# A nanobody against a DUF6998 domain-containing protein

The surface that this nanobody covered on its target, a DUF6998 domain-containing protein from a Chloroflexia bacterium, had three kinds of chemistry. Helical residues and a loop phenylalanine formed a nonpolar patch, a strand and the loop after it carried a cluster of arginines, and another loop presented a pair of asparagines. All structures and binding changes were computed, not measured at the bench.

Target sequence: MDELRARKLIRSANNPVADYAEGLVAAKLDLTLAPGATPGYDAIGRDGTKYQIKARRLRPERPSRQLSAIRNLEKGSFDQLIVVLFDQTFNIEEMWQLPFDVVRDYATYRSHVNAHILNARGAVLADPRSRRLV

Starting nanobody: EVQLVESGGGLVQPGGSLRLSCAASGYTSSIIMMGWYRQAPGKGREFVAAIFDGGTTFYADSVKGRFTISRDNSKNTVYLQMNSLRAEDTAVYYCAASTGDDGEPEYWGQGTQVTVSS

This is the structural model for those sequences.
């Protein structure tokens, strides 16, 4: 098996943007970070609420707000999604809390990645169940 | 469409220094992050350092203050200056690059061996 192909199938546990965002969110919401191999969520609150955390840097010349793929969304493994949108210098520009039901309602299944994709813009952020934290 | 070639690995005594280089070629205008990961025998690959197109850098806690990442934008080359090397720094070091703003590595080099041993 091509080593490069095997590595593309096994995501790095040490994504610096994801790790940074997880630390910021955990500090802000008083969460405990899950061990790096924990499937389905990244952090847990004192009340047992399970959090998935996704982050993206925003650039004016490449204005996509598409988040990384959400695997096995149908399993309902998290209760809340925290979206962190950084500016070009990695300061927080926006932070949103989306309940699982909102994520399920707006995320689109994409067969070529066998996962759901959510764009952090428009109707999903305008949904009354969505809450802006920053 | 992006190729990464590392160089500069070798054998060095504890307390010594090495400088790794990674040259990117191909469709390099889309690269927004370059960085270094390492893998010791029998262990998973771990993050070492990254630099983004705006100059922001990230370091693993284990290397802060000892390692410095830098980039020569005109040559699409990144460097990792490794000072005060320790036995636990022994690993294969991989250059990585990303075109995505989520920071996920997409392209990898073949790796260069760094061995810290007396």
């Amino acid at each position: 098996m091509d080593e490069l192909r095997a590595r593309k199938l096994i995501r790095s546990a040490n994504n610096p943007v994801a790790d940074y965002a997880e630390g910021l969110v955990a500090a802000k919401l008083d969460l405990t970070l899950a061990p790096g191999a924990t499937p389905g969520y990244d952090a847990i609150g004192r009340d047992g609420t399970k959090y998935q955390i996704k982050a993206r840097r925003l650039r004016p010349e490449r204005p996509s707000r598409q988040l990384s793929a959400i695997r096995n969304l149908e399993k309902g493994s998290f209760d809340q999604l925290i979206v962190v949108l950084f500016d070009q210098t990695f300061n927080i520009e926006e932070m949103w809390q989306l309940p699982f039901d909102v994520v399920r309602d707006y995320a689109t299944y994409r067969s070529h990645v066998n996962a759901h994709i959510l764009n952090a813009r428009g109707a999903v952020l305008a949904d009354p169940r969505s809450r802006r934290l920053v | 469409e992006v190729q990464l070639v590392e160089s500069g690995g070798g054998l060095v005594q504890p307390g010594g220094s090495l400088r790794l280089s990674c040259a990117a070629s191909g469709y390099t205008s889309s690269i927004i992050m370059m960085g270094w990961y390492r893998q010791a025998p029998g262990k998973g690959r771990e993050f070492v350092a990254a630099i983004f197109d705006g100059g922001t850098t990230f370091y693993a806690d284990s290397v802060k203050g000892r390692f410095t990442i830098s980039r020569d934008n005109s040559k699409n080359t990144v460097y990792l200056q490794m000072n005060s090397l320790r036995a636990e720094d022994t690993a294969v070091y991989y250059c990585a690059a990303s075109t995505g703003d989520d920071g996920e590595p997409e392209y990898w080099g073949q790796g260069t061996q760094v061995t810290v041993s007396s």

Residues were numbered sequentially along each chain. At the start, binder residues F52, T56 and F58 in CDR2 covered the target's nonpolar P16, V17, Y20 and F90. The binder's D53 and D101 formed salt bridges with target R57 and R59. Its framework residues Y37 and F47 lay against target N14, while D102 and E104 in CDR3 hydrogen-bonded to target N15. Each step mutated the working design, meaning the best nanobody so far.

## The arginine cluster and the neighboring patch

Step 1 introduced I32V in CDR1, and predicted affinity was higher. Isoleucine had grazed target R57, R59 and R62, whereas valine, one carbon smaller, grazed only R57 and R59. Such faint contacts did not explain the gain. V32 entered the working design.

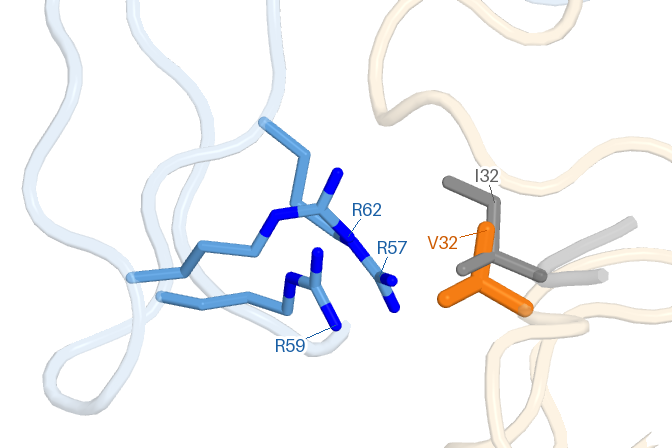
I32V near target R57, R59 and R62, with the old side chain gray, the new one orange and target residues blue. These views use one predicted model apiece and draw its polar contacts as dashes; the text goes by what most predictions agree on, which may be fewer bonds.

In step 2, T56L in CDR2 was predicted to be very damaging. Threonine had hydrogen-bonded to the backbone of target T89 and rested against F90. Leucine lacked the hydroxyl for such a bond, but the variant could not be placed reliably on the target, so the cause remained uncertain. T56 stayed.

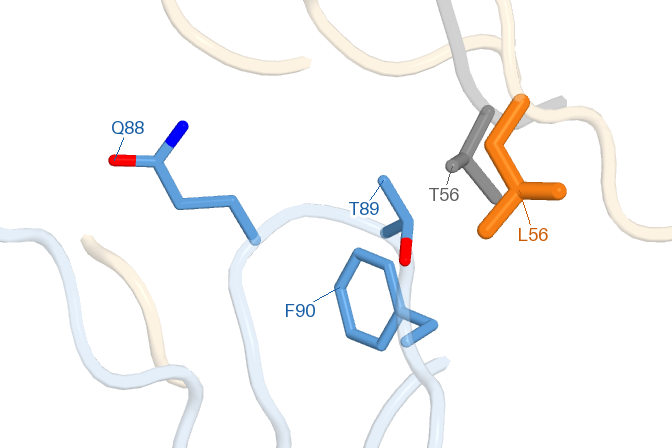
T56L beside target Q88, T89 and F90.

Step 3 paired F52Y in CDR2 with D101E in CDR3, which was computed to be unfavorable. Tyrosine preserved the contacts with target V17 and F90. Glutamate still paired with target R57 and R59, but the binder shifted, losing the salt bridge to R56 and the backbone hydrogen bond with R57 that aspartate made in the working design. The longer acid may have fitted less well, although neither mutation was tested alone. Neither was kept.

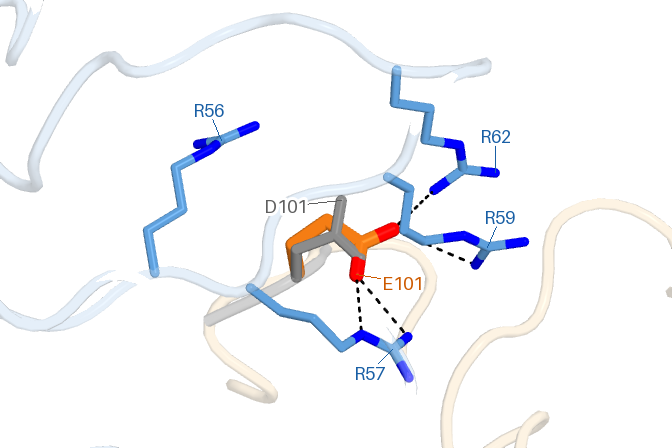
D101E among target R56, R57, R59 and R62.

With F58D in CDR2 and D101A in step 4, predicted affinity was far lower. Phenylalanine had covered target P16, Y20 and F90, whereas aspartate found no lasting partner. The nanobody bound in a different orientation, with A101 away from the arginines and against target H112, V113 and I117. Removing a nonpolar anchor and a charged one together probably undid the original fit, and the pair was dropped.

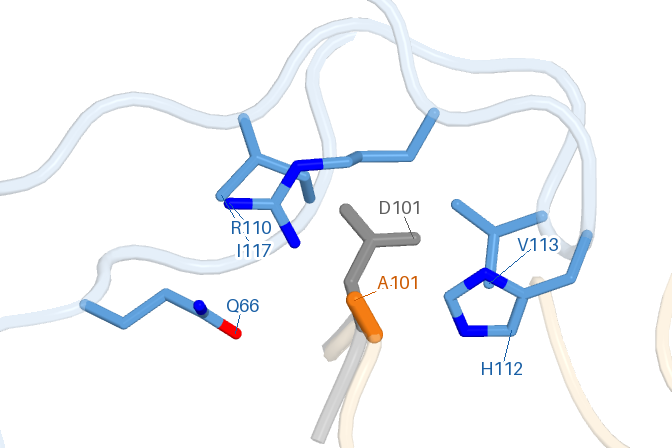
D101A, with the binders superimposed, near target H112, V113 and I117.

## CDR2 around target F90

Step 5, F52M, was expected to hurt binding. The phenyl ring had touched both V17 and F90 of the target, while methionine reached only F90. A new contact between binder M33 and target P16 apparently did not make up for the loss of a broad, rigid ring. F52 was retained.

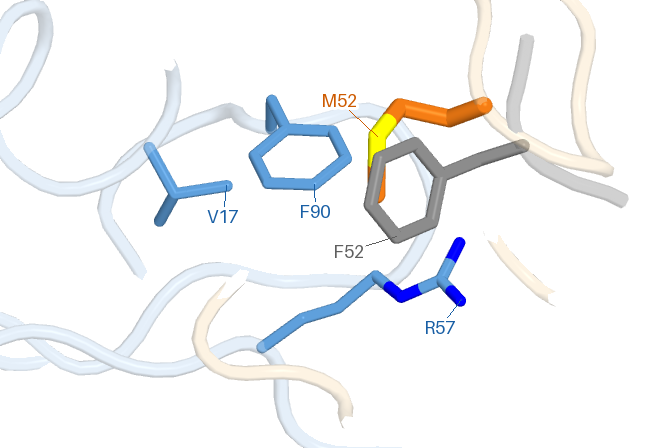
F52M with target V17, R57 and F90.

T56S, in step 6, was predicted to be tolerated, with essentially no change. Serine kept both the hydrogen bond to the target's T89 backbone and the contact with F90, suggesting that threonine's methyl group contributed little. The working design kept threonine.

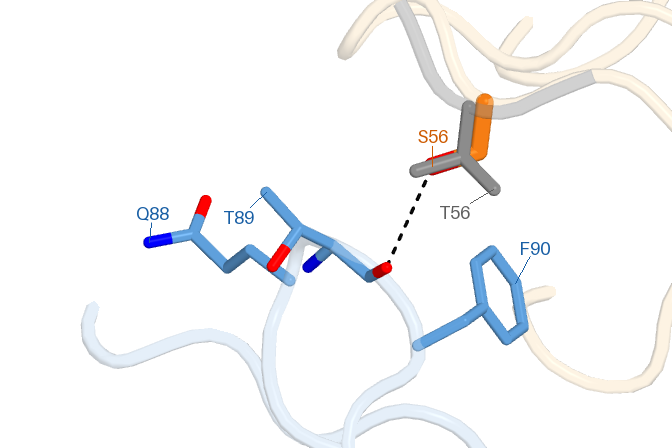
T56S next to target Q88, T89 and F90.

In step 7, T56W lowered predicted affinity. Tryptophan lay against target T89 and F90 but gave up the hydrogen bond. Elsewhere, binder F47 gained contact with target N14, and binder D53 gained a backbone hydrogen bond to target R57. Even so, a small hydroxyl-bearing residue seemed to suit this site better than a large ring, and the mutation was discarded.

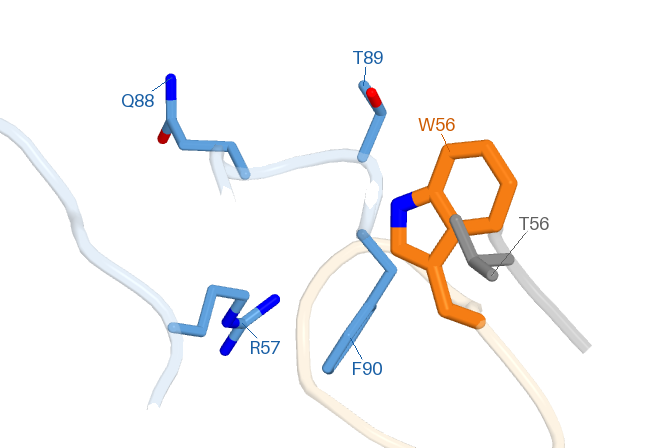
T56W alongside target R57, Q88, T89 and F90.

## CDR3 and CDR2 around target N15 and V17

Step 8 combined F52M with G103A in CDR3 and was computed to be strongly unfavorable. Methionine again touched only target F90. Glycine had skimmed target N15, P16 and V17; alanine pressed against V17, and binder D101 lost its salt bridge to target R56. Since F52M alone had cost less, the added methyl group probably disturbed the seating of CDR3. Both mutations were left behind.

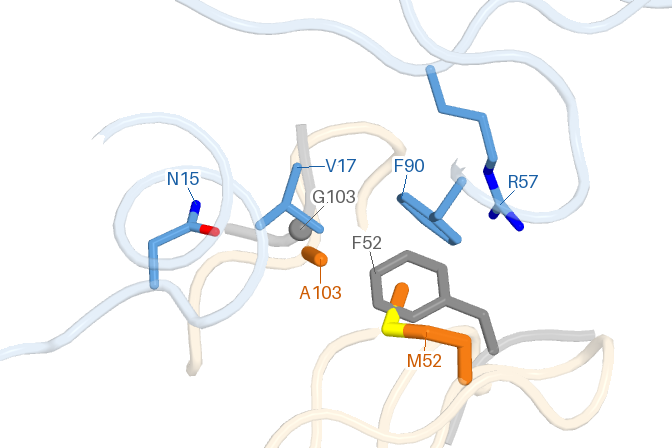
F52M and G103A with target N15, V17, R57 and F90.

T56I and G103M, made together in step 9, were expected to hurt greatly. No dependable arrangement of the complex emerged. The pair removed the hydroxyl that bonded to target T89 and put bulk where glycine had approached target N15 and V17, but their shares could not be separated. The working design stood.

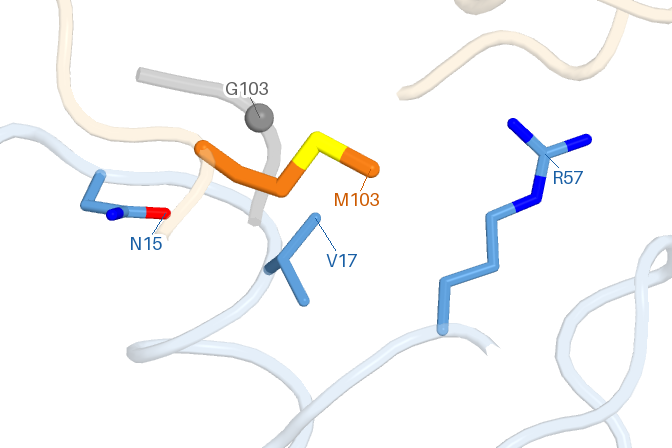
G103M near target N15, V17 and R57.

Step 10 brought G103I and E104Y into CDR3, and predicted affinity fell. Isoleucine leaned on target N15 and V17, while tyrosine touched N15 without glutamate's hydrogen bond. The binder shifted, and its D101 lost the salt bridge to target R57 and close packing with R57 and R59, engaging R62 instead. The larger side chains may have displaced the loop, and neither was carried forward.

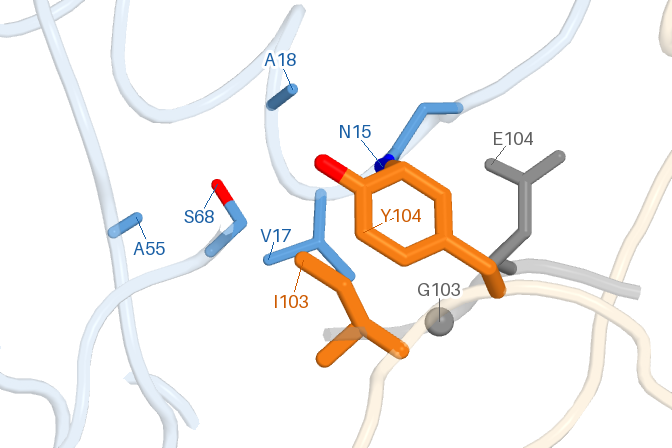
G103I and E104Y beside target N15, V17, A18, A55 and S68.

In step 11, T56I with D102W was predicted to be damaging. Isoleucine touched target T89 and F90 without threonine's hydrogen bond. Tryptophan kept the backbone hydrogen bond to target N15 and added contacts with R56, L67 and S68, yet binder D101 lost its salt bridge to target R57. The extra packing apparently did not repay the lost polar bonds, and the pair was set aside.

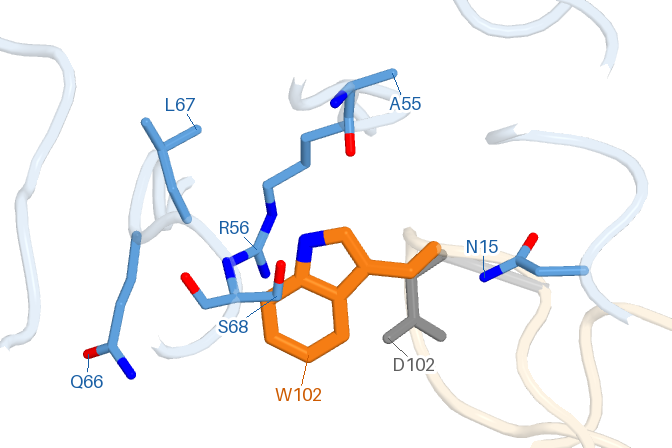
D102W with target N15, R56, L67 and S68.

F52I alone, in step 12, gave a much lower predicted affinity. The complex was too uncertain to show what replaced the ring's contacts with target V17 and F90. Taken with the methionine result, this suggested that the site favored a flat aromatic shape over mere hydrophobicity. F52 remained.

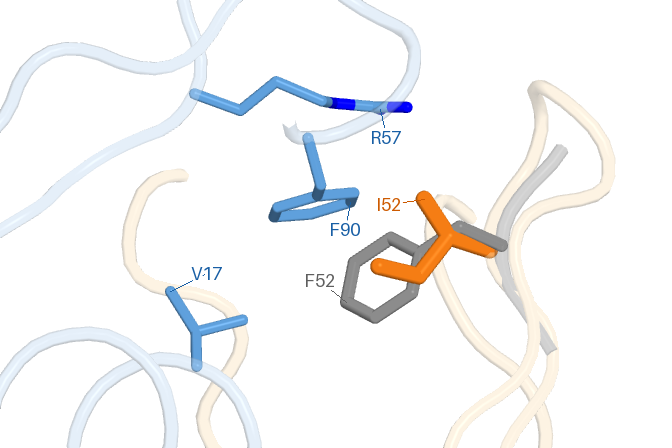
F52I, with the binders superimposed, near target V17, R57 and F90.

## CDR1 and the margins of the interface

Step 13 joined M33W in CDR1 with G100S in CDR3, a pair predicted to be advantageous. Neither position held a lasting contact with the target before or after, so the contacts did not explain the result. Tryptophan might have supported nearby binder side chains, or serine might have stiffened the loop next to binder D101, but neither was tested separately. Both joined V32 in the working design.

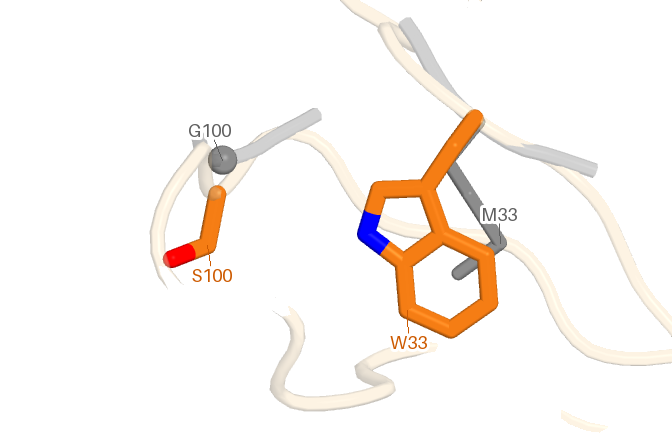
M33W and G100S, with no target residue near enough to be drawn.

The reversion V32I, combined with T56F in step 14, was computed to be unfavorable. Isoleucine now sat against target R59 and R62, where valine had only brushed R57 and R59. Phenylalanine touched target T89 and F90, while threonine in this working design contacted just F90. Binder D53 gained bonds to target R57 and R59, but binder D101 lost its salt bridge to target R56, which may have mattered more. V32 and T56 were retained.

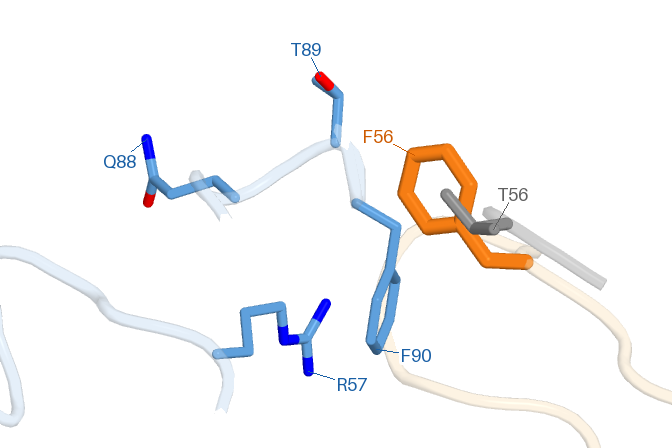
T56F near target R57, Q88, T89 and F90.

## The binder's acidic residues

In step 15, D53Y in CDR2 was expected to hurt severely. Aspartate had formed a salt bridge with target R57, and the tyrosine variant had no trustworthy placement. Lost charge, added bulk or both could have been responsible. D53 stayed.

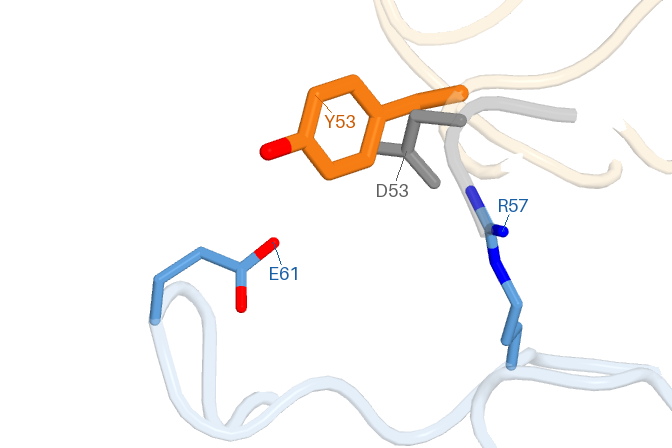
D53Y beside target R57 and E61.

Step 16 made D102G and E104R, and predicted affinity dropped sharply. Both positions lost their hydrogen bonds to target N15: glycine scarcely reached it, and arginine had no stable partner. The binder shifted, and its D101 lost the salt bridge to target R56, the backbone bond with R57 and packing against R59. A more flexible, more positive loop plausibly suited this arginine-rich surface poorly. Neither mutation was adopted.

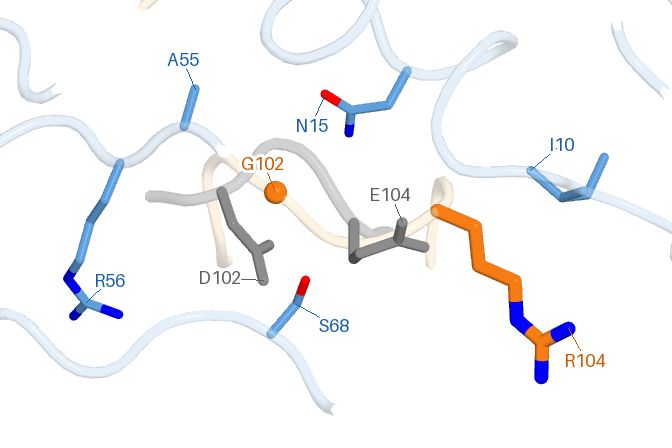
D102G and E104R with target I10, N15, A55, R56 and S68.

D101Y with E104Q, in step 17, was predicted to be highly damaging. The mutations removed the carboxylates that had engaged target R56, R57 and R59 on one hand and N15 on the other, and the variant could not be positioned with confidence. Lost charge complementarity was a likely cause, though it could not be assigned to either residue. The working design was unchanged.

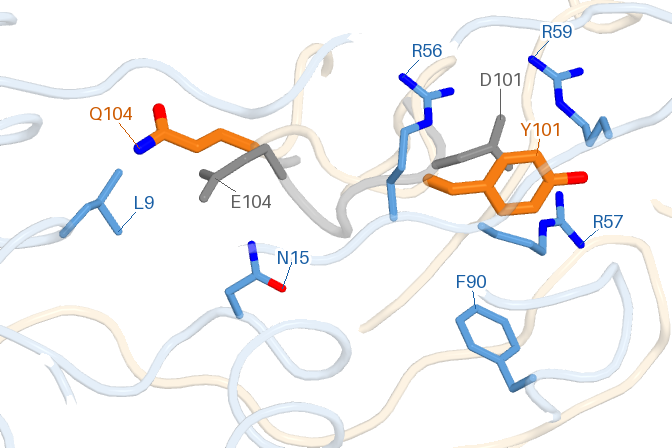
D101Y and E104Q, with the binders superimposed, near target N15, R56, R57 and R59.

Step 18 coupled F52M with E104Q and was computed to be very unfavorable. Methionine this time reached target V17 and F90, as the ring had, and also R57. Glutamine, however, lost glutamate's hydrogen bond to target N15. New contacts from binder W33 to target P16 and from the binder's G103 backbone to target N15 did not compensate. F52M alone had cost less, albeit in an earlier working design, which suggested that the charge of E104 mattered. The pair was not kept.

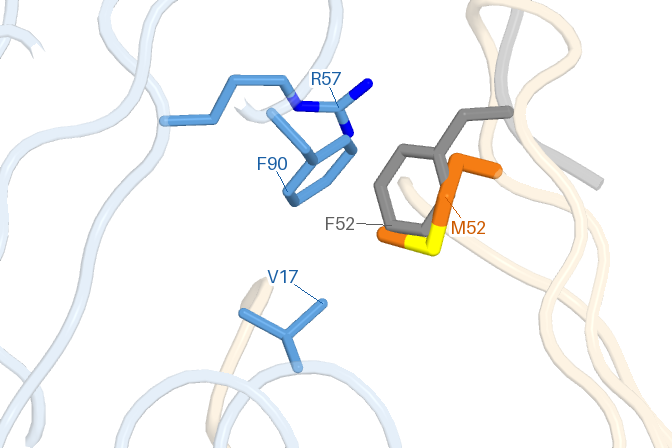
F52M among target V17, R57 and F90.

## The interface as a whole

The best design was the one from step 13, carrying I32V, M33W and G100S. Its predicted affinity was far higher than that of the starting nanobody, and its interface was modelled with confidence.

Final nanobody: EVQLVESGGGLVQPGGSLRLSCAASGYTSSIVWMGWYRQAPGKGREFVAAIFDGGTTFYADSVKGRFTISRDNSKNTVYLQMNSLRAEDTAVYYCAASTSDDGEPEYWGQGTQVTVSS

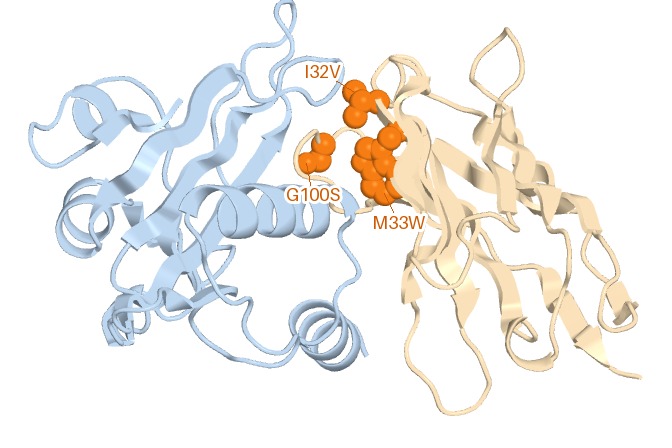
The whole final complex, with the target pale blue, the binder pale orange and side chains that differ from the start as orange spheres.

The predictions favored a binder with aromatic rings over the target's nonpolar patch: F52 against target V17 and F90, and F58 against target P16, Y20 and F90, although F58 was changed only in combination. Beside them, binder position 56 did best with a small hydroxyl-bearing side chain, threonine or serine. The target's arginines were best met by aspartates at binder positions 53 and 101, with D101 spanning target R56, R57 and R59. Around target N15, the favored binder arrangement was a backbone hydrogen bond from D102, glycine at 103 and glutamate at 104. Framework residues Y37, R45 and F47 held target N14 and were never varied.

The predictions argued against aliphatic replacements at binder position 52, large hydrophobic residues at 56 and, mostly on the evidence of paired mutations, added bulk at 103 or removal of the acidic groups. Extra contacts often accompanied a lower predicted affinity. The computed gains came from valine at 32 and from tryptophan at 33 together with serine at 100, changes at the margins that left the aromatic and acidic core of the interface in place.